The target was a PqqD family protein from Actinomycetes.

Target sequence: MRVRRAPVLDEVVRGEEAVVLVQGQILRVSALAHSVRELTADWTDLGDLAVALAARHGEPEGDPVELLRAVVADLEAAGLVETESPSQP

Starting nanobody, numbered sequentially along its chain: QVQLVESGGGLVQVGGSLRLSCVVSGSISAAADMGWYRQAPGKRREMVADINGWGVTNYAGSVKGRFTISRDNAKKTSYLQMNNVKPEDTGVYYCRLDDFGDYWGQGTQVTVSS

Folding the sequences together gives this model.
């Protein structure tokens, strides 16, 4: 699976957080969510993304790839990232 | 609607332990940050601990080594384990959720008896 940040109408970054205008909504994104978007300007492998996030935010408790799948799924549902899956039709 | 419900507050003796829980009703993303803040009478609300979706934690210097934050994503719950409590820990403890917005619980009172 690869991940890329989705285009948004506007984004204001403040420190480690951001406010994003997407799908007609103003969303306040957490530091973790903002890092995911910063690190995925281009299509990025999920494993490589997990490594980059750990370097930035520390080692997670549990399987980093499994945790990141859940994070990415929620961000995709909010229109903040796109995914490219091997199981895509 | 997202609602946060704290529980586990009460009276605890100096040096004692107490565990606070915060249950989120409604949807919560895996990217959400969860945290605990406290407010003593006449003081500003201050950060106590937070934990991100990866389980990485931060603590206020005044509680480091004594308090532990954790989360159970399946139960949509964060926990604050308070050990070796001191009189300065007395206050109202608020659960916070940062999940495409900023959400707060109603607070639970912790009173440390000297």
């Amino acid at each position: 699976m690869r991940v890329r940040r989705a285009p948004v109408l506007d984004e204001v970054v403040r420190g480690e957080e951001a406010v994003v205008l997407v799908q007609g909504q103003i969303l306040r994104v957490s530091a973790l969510a903002h890092s995911v978007r910063e690190l995925t300007a281009d299509w990025t492998d999920l494993g490589d993304l997990a490594v980059a996030l750990a370097a930035r935010h520390g080692e997670p408790e549990g399987d980093p790839v499994e945790l990141l799948r859940a994070v990415v799924a929620d961000l995709e549902a909010a229109g903040l990232v796109e995914t490219e899956s091997p199981s895509q039709p | 609607q997202v609602q946060l419900v704290e529980s586990g507050g009460g009276l605890v003796q100096v040096g004692g332990s107490l565990r606070l829980s915060c249950v989120v009703s409604g949807s919560i993303s895996a990217a959400a940050d969860m945290g605990w803040y406290r407010q003593a009478p006449g003081k500003r609300r201050e950060m106590v601990a937070d934990i991100n979706g990866w389980g990485v934690t931060n603590y206020a210097g005044s509680v480091k080594g004594r308090f532990t934050i954790s989360r159970d994503n399946a139960k949509k719950t964060s926990y604050l384990q308070m050990n070796n409590v001191k009189p300065e820990d007395t206050g109202v403890y608020y659960c916070r959720l940062d999940d495409f917005g900023d959400y707060w619980g109603q607070g639970t009172q912790v009173t440390v008896s000297s």

Nothing was measured in a laboratory: all structures and outcomes here were computed predictions.

The first step made the change W54R in the binder's CDR2, and predicted affinity was lower. The tryptophan had rested among target residues L32, A50, L53, A54 and P60, whereas the arginine variant could not be placed on the target with confidence. A charged side chain was probably a poor substitute for a broad ring in such nonpolar surroundings. The starting design remained the baseline.

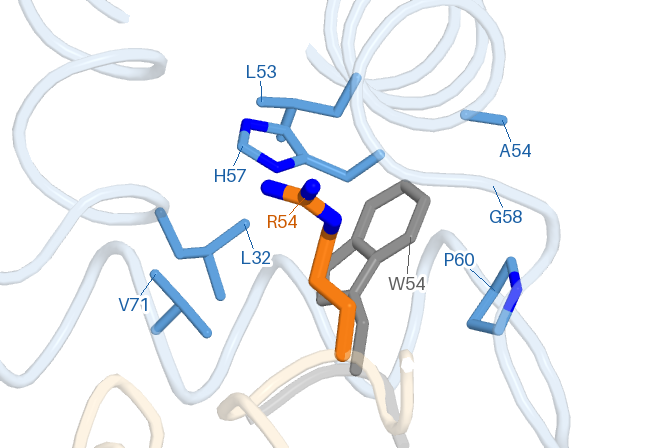
W54R, with the variant laid onto the earlier pose, showing the old side chain in gray, the new one in orange and target residues including L32, L53, A54 and P60 in blue. In every panel, a dashed line is a polar contact in that particular model; a bond that most other predictions lack is treated as absent in the text.

G101S, in CDR3, was predicted to be harmless. Glycine had only grazed the target's R28, and serine did the same, its hydroxyl apparently finding no partner at this edge of the interface. The change was not kept.

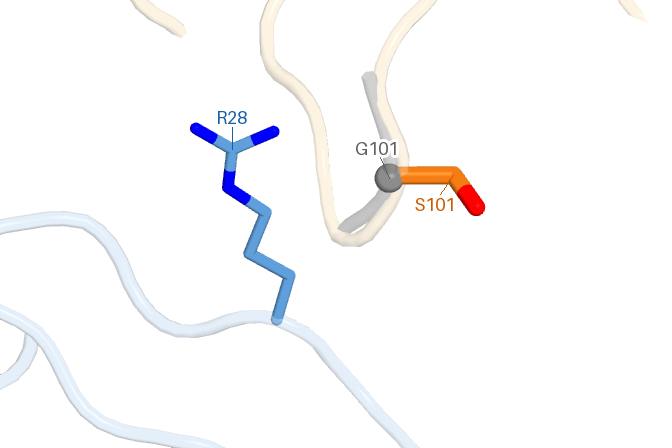
G101S beside the target's R28.

Back in CDR2, G55W left predicted affinity about the same. Glycine had made no lasting contact, while tryptophan reached the target's L67. The binder's neighboring W54 also gained contact with target H57 and a hydrogen bond to the backbone of target G58. These additions brought no evident benefit, and glycine stayed.

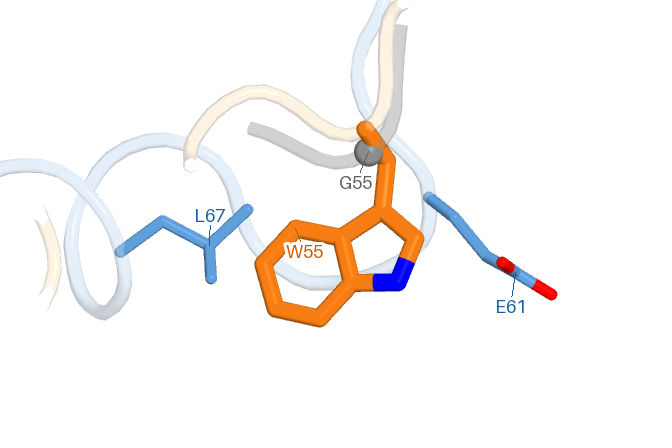
G55W near target residues E61 and L67.

The next step paired D33V in CDR1 with G53A in CDR2, and together they were predicted to be harmless. Valine brushed the target's S30, where aspartate had brushed S30 and A31. The new alanine lay at the fringe of target L67 and V71 as well as L32, and the binder's W54 gained a hydrogen bond to the target backbone at G58. Neither new side chain was firmly engaged, and neither was retained.

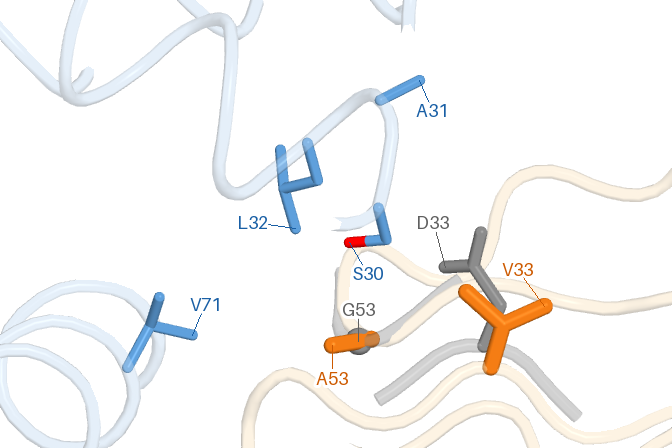
G53A and D33V with target residues S30, A31, L32 and V71.

A30V, in CDR1, was predicted neither to strengthen nor to weaken binding. The pose nevertheless shifted. Alanine had lain against target A70 and V71, with a backbone hydrogen bond to D74; valine lay against target D74 and L75, with a backbone hydrogen bond to S30. The binder's S27, S29 and D99 all engaged target R28, the last through a salt bridge, while the binder's S29 left target D74 and its V56 left target H57. Gains and losses may have cancelled, and the baseline stood.

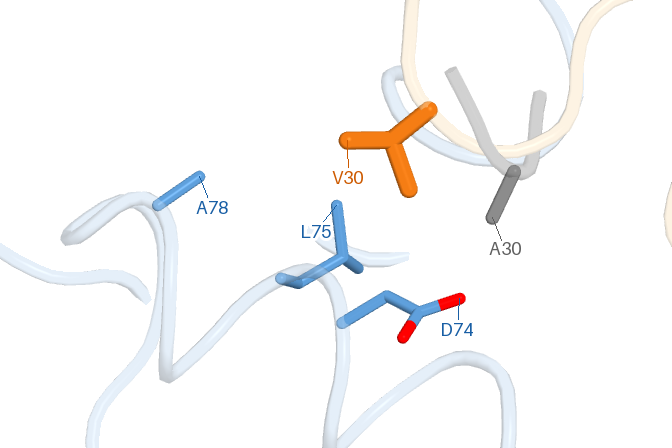
A30V, with the old binder laid onto the new pose, near target residues D74, L75 and A78.

Combining A31V and D33S in CDR1 also left predicted affinity essentially unchanged. The binder's A31 had formed a backbone hydrogen bond to target S30, whereas valine made nonpolar contact with target A33, V71 and L75. Serine had no consistent partner, and the binder's V56 slipped away from target H57. New packing seemed to have been offset by these losses, and the pair was set aside.

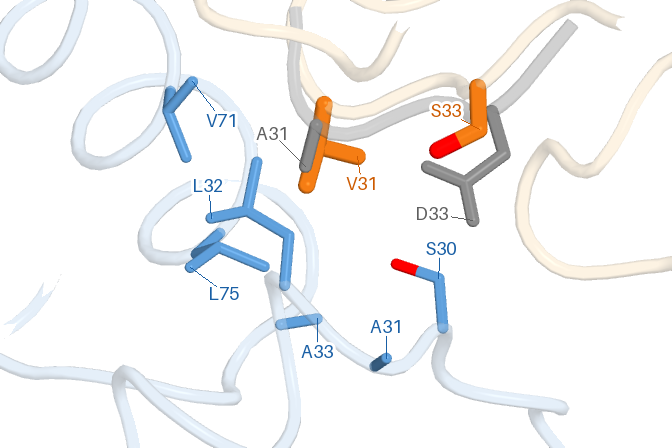
A31V and D33S facing target residues S30 to A33, V71 and L75.

I28V in CDR1 and G101L in CDR3 were jointly predicted to be harmless. Binder position 28 made no stable contact with either side chain, and leucine merely skimmed target I26 in addition to R28. The hydrogen bond from the binder's W54 to the target's G58 backbone appeared again, still without evident benefit. The starting design continued as the baseline.

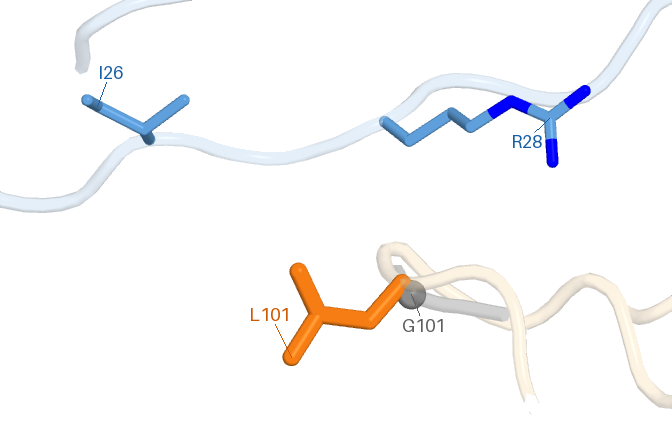
G101L beside target residues I26 and R28.

A30I was predicted to strengthen binding. The pose shifted, and this CDR1 residue left target A70, V71 and D74 to set its side chain against L75 and pair its backbone with those of target R28 and S30. The binder's S29 moved onto target R28 and V29, its N52 hydrogen-bonded to the backbone of target H57, and its R96 no longer sat near the like-charged target R28. Valine had also moved the pose and relieved that repulsion, so the advantage may have come from a slightly longer side chain that seated the loop for backbone pairing. A30I entered the baseline.

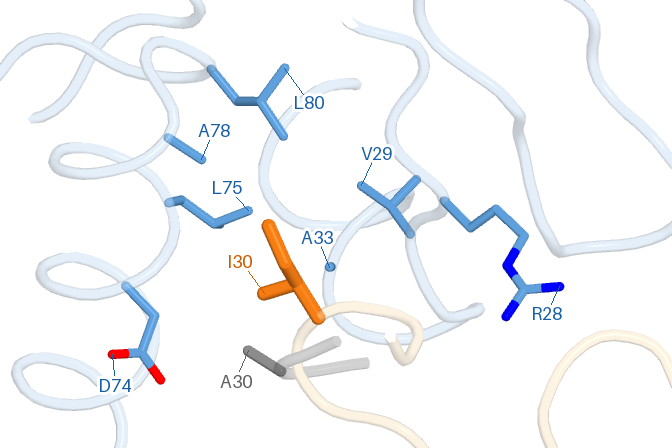
A30I, with the old binder laid onto the new pose, among target residues including R28, V29, L75 and L80.

On this baseline, S29W in CDR1 made little difference to predicted affinity. Serine had leaned on target R28 and V29, but tryptophan found no settled contact, and the binder's I30 lost its backbone pairing. New contacts from the binder's D99 to target S30 and from its Y103 to target R28 may have compensated. Serine was retained.

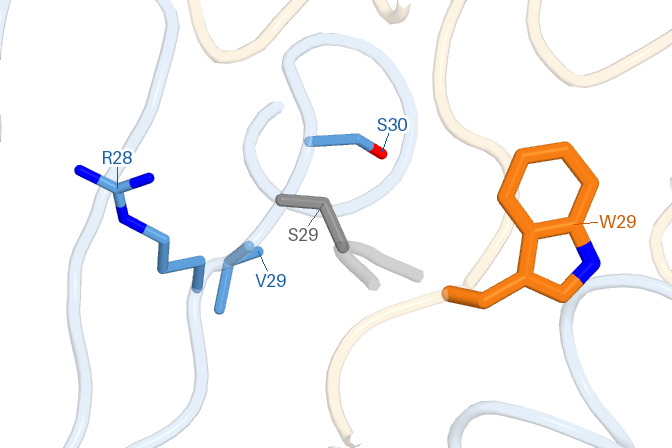
S29W alongside target residues R28, V29 and S30.

Predicted affinity was lower with I30Y. Tyrosine preserved the backbone hydrogen bonds of isoleucine and extended beyond target L75 to A78 and L80, so the contacts alone did not explain the decline. Possibly a rigid ring with a polar tip fitted this nonpolar patch less comfortably than an aliphatic chain did. Isoleucine stayed.

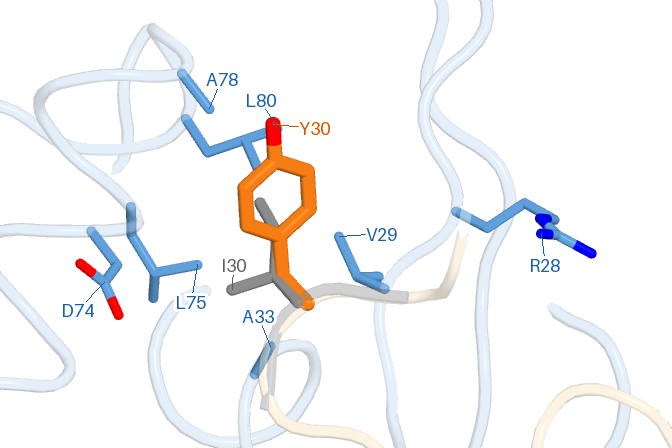
I30Y among target residues including R28, L75, A78 and L80.

G55L, in CDR2, was predicted to be harmful. Glycine had lightly touched target P60 and E61; leucine reached target L67, but the binder's N52 lost its hydrogen bond to the backbone of target H57. The loop may have adjusted unfavorably to accommodate leucine. Bulk alone was an unlikely cause, since tryptophan had been tolerated here, although in the earlier pose. The change was dropped.

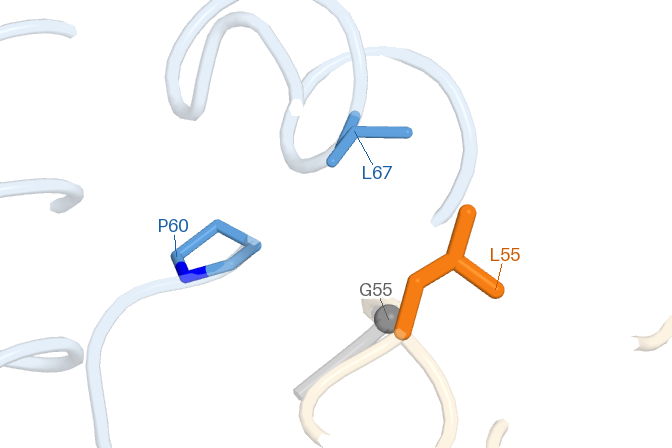
G55L with target residues P60 and L67.

The following step introduced A31L and A32P into CDR1, and the pair was predicted to be helpful. Leucine kept alanine's backbone hydrogen bond to target S30 and added nonpolar contact with V71 on a target helix. Proline, like the alanine before it, only grazed target S30. The binder's I30 exchanged target L75 for L80, while its S29 lost target V29 and its N52 lost the bond to target H57. Leucine may have filled space while proline stiffened the loop, but this step could not separate their effects. Both joined A30I in the baseline.

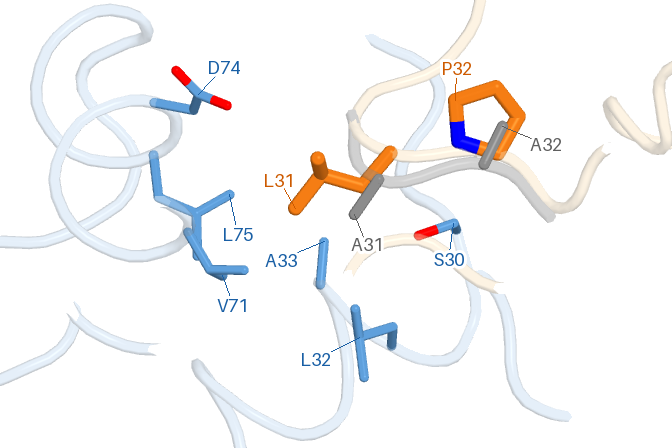
A31L and A32P near target residues including S30, V71 and L75.

W54F in CDR2, made together with F100W in CDR3, was predicted to weaken binding. The binder's W54 by now occupied a broad pocket that included target P64, L67 and L68. Phenylalanine kept most of that lining but no longer reached target A50, and the binder's V56 lost target E59. At binder position 100, tryptophan stayed on target E17, A18 and V19, traded R28 for R14 and hydrogen-bonded to E17. An underfilled pocket was a plausible cause, though either change could have been responsible. Neither was kept.

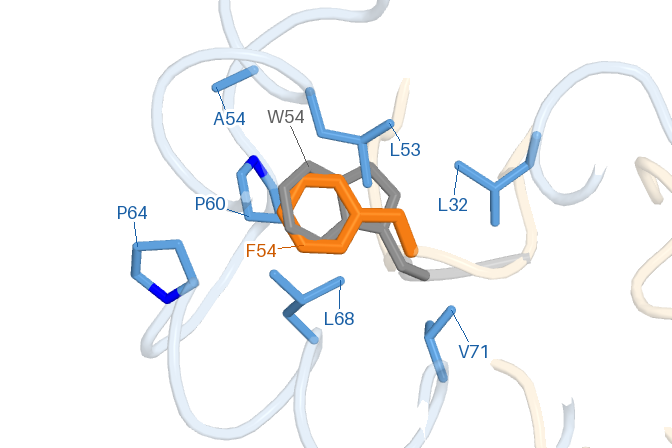
W54F surrounded by target residues including L32, L53, P60, P64 and L68.

With G55V, predicted affinity was higher. Where glycine had only skirted target P60 and E61, valine paired its backbone with that of E61 and rested its side chain on target L67. The binder's W54 gained target V71 and a hydrogen bond to the backbone of target P64, and its T57 met target E61. Tryptophan and leucine had also reached L67 without benefit, albeit on earlier baselines, suggesting that β-branched valine helped by favoring an extended backbone suited to pairing. G55V was carried forward.

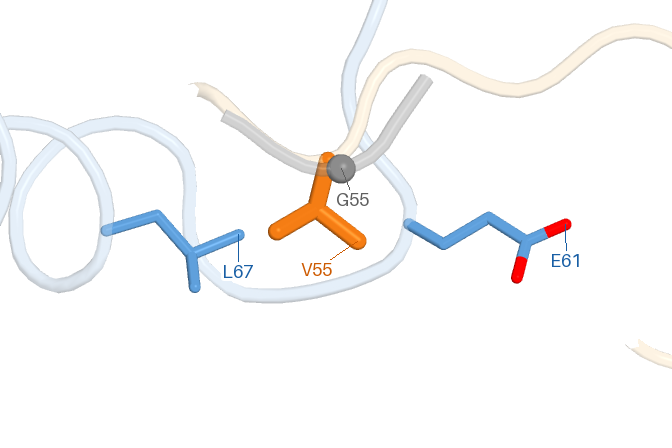
G55V next to target residues E61 and L67.

The CDR1 changes S27D and P32G were together predicted to be harmful. Aspartate kept serine's backbone hydrogen bond to target R28 without forming a salt bridge, glycine brushed target S30 as proline had, and the binder's L31 gained target L32. These contacts did not account for the result. Greater loop flexibility was one possibility, but the aspartate could not be excluded. The baseline was unchanged.

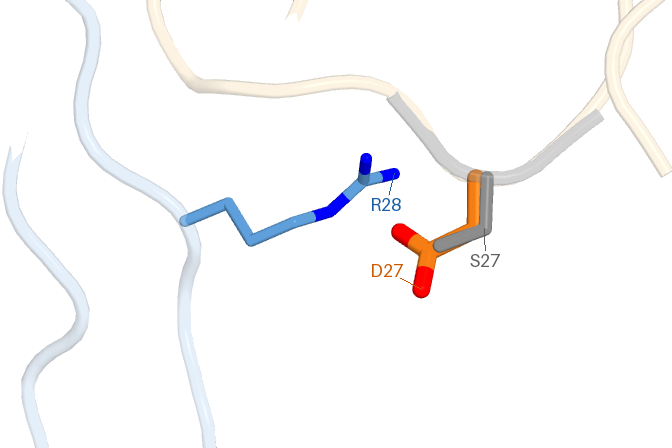
S27D beside the target's R28.

Y59M, in CDR2, was predicted to weaken binding greatly. Tyrosine had made only glancing contact with target E61, and methionine had no regular partner. The larger differences lay nearby: the binder's V55 lost both its backbone pairing with target E61 and its contact with L67, moving onto target E59 and P60, while the binder's V56 left target G58. The tyrosine ring may therefore have supported the loop's position despite contributing little direct contact. It was retained.

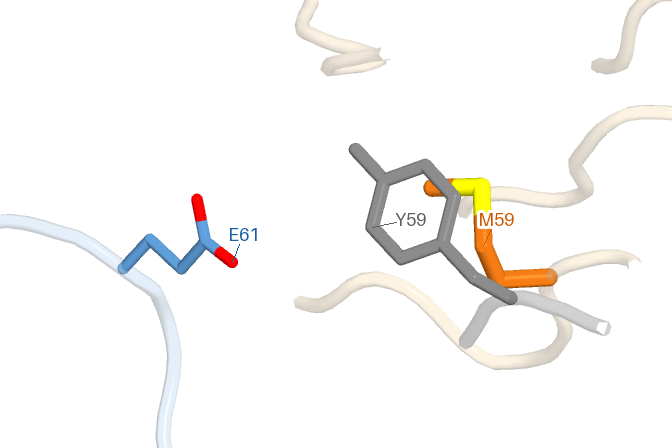
Y59M near the target's E61.

Predicted affinity was far lower after L31N in CDR1. Asparagine preserved the backbone hydrogen bond to target S30 but gave up leucine's contacts with target V71 and L75. The binder's S27 also lost its bond to target R28, and its I30 lost target L80. Because asparagine is polar and only somewhat smaller than leucine, the result pointed to a need for hydrophobic surface here. The change was discarded.

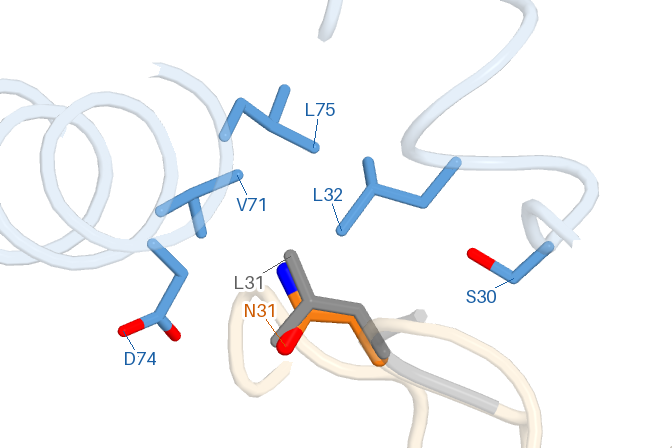
L31N facing target residues including S30, V71 and L75.

At the same position, L31F was predicted to be very harmful. Phenylalanine maintained the bond to target S30 and the contacts with V71 and L75, and added target L32 and D74, while the binder's I30 again lost target L80. The ring may have crowded the site and displaced its neighbor, so hydrophobicity alone did not seem sufficient. Leucine remained.

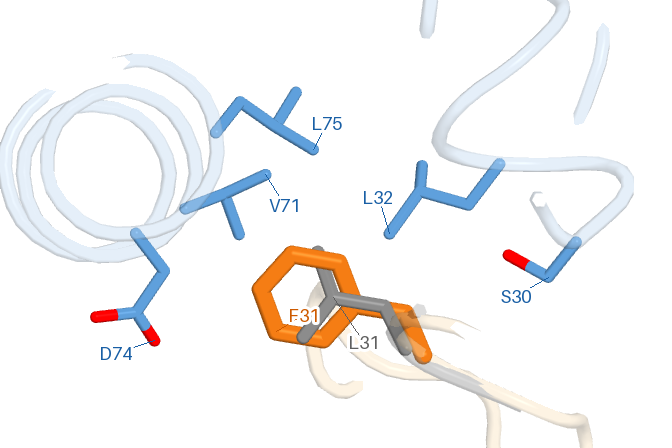
L31F with target residues S30, L32, V71, D74 and L75.

The best design overall carried A30I, A31L, A32P and G55V. Its predicted affinity was far higher than that of the starting nanobody, and its interface was modelled with confidence.

Final sequence: QVQLVESGGGLVQVGGSLRLSCVVSGSISILPDMGWYRQAPGKRREMVADINGWVVTNYAGSVKGRFTISRDNAKKTSYLQMNNVKPEDTGVYYCRLDDFGDYWGQGTQVTVSS

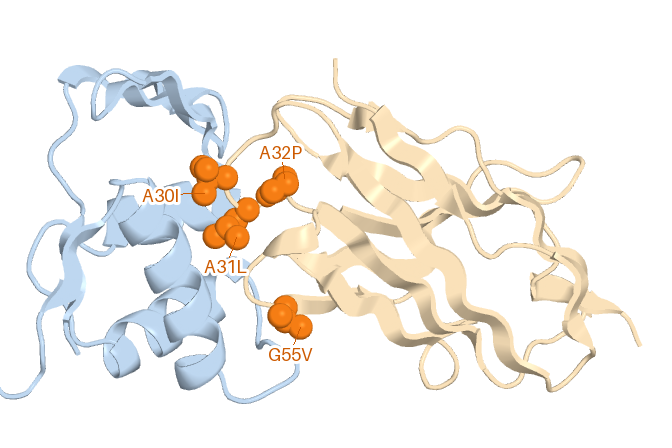
The whole final complex, with the target in pale blue, the binder in pale orange and the side chains that differ from the start as orange spheres.

For this target, the predictions favored backbone hydrogen bonding flanked by closely fitted nonpolar side chains. In CDR1, that meant medium-sized aliphatic residues: I30, pairing with the target backbone at R28 and S30 while touching V29 and L80, and L31, covering target V71 and L75. Proline at binder position 32 accompanied them, although its contribution was never isolated. In CDR2, the favored arrangement had the large ring of W54 in the target's hydrophobic pocket, the compact V55 against target E61 and L67, and Y59 in apparent support. CDR3 completed the interface, with F100 lying across target R14, E17 to V19 and R28, and D99 forming a salt bridge to that same R28.

The predictions disfavored arginine at binder position 54, tyrosine at 30, asparagine or phenylalanine at 31, leucine at 55 and methionine at 59. Extra bulk at positions 29 and 101 brought no predicted gain. Overall, they favored side chains whose shape suited the site and the loop over those that simply touched more of the target.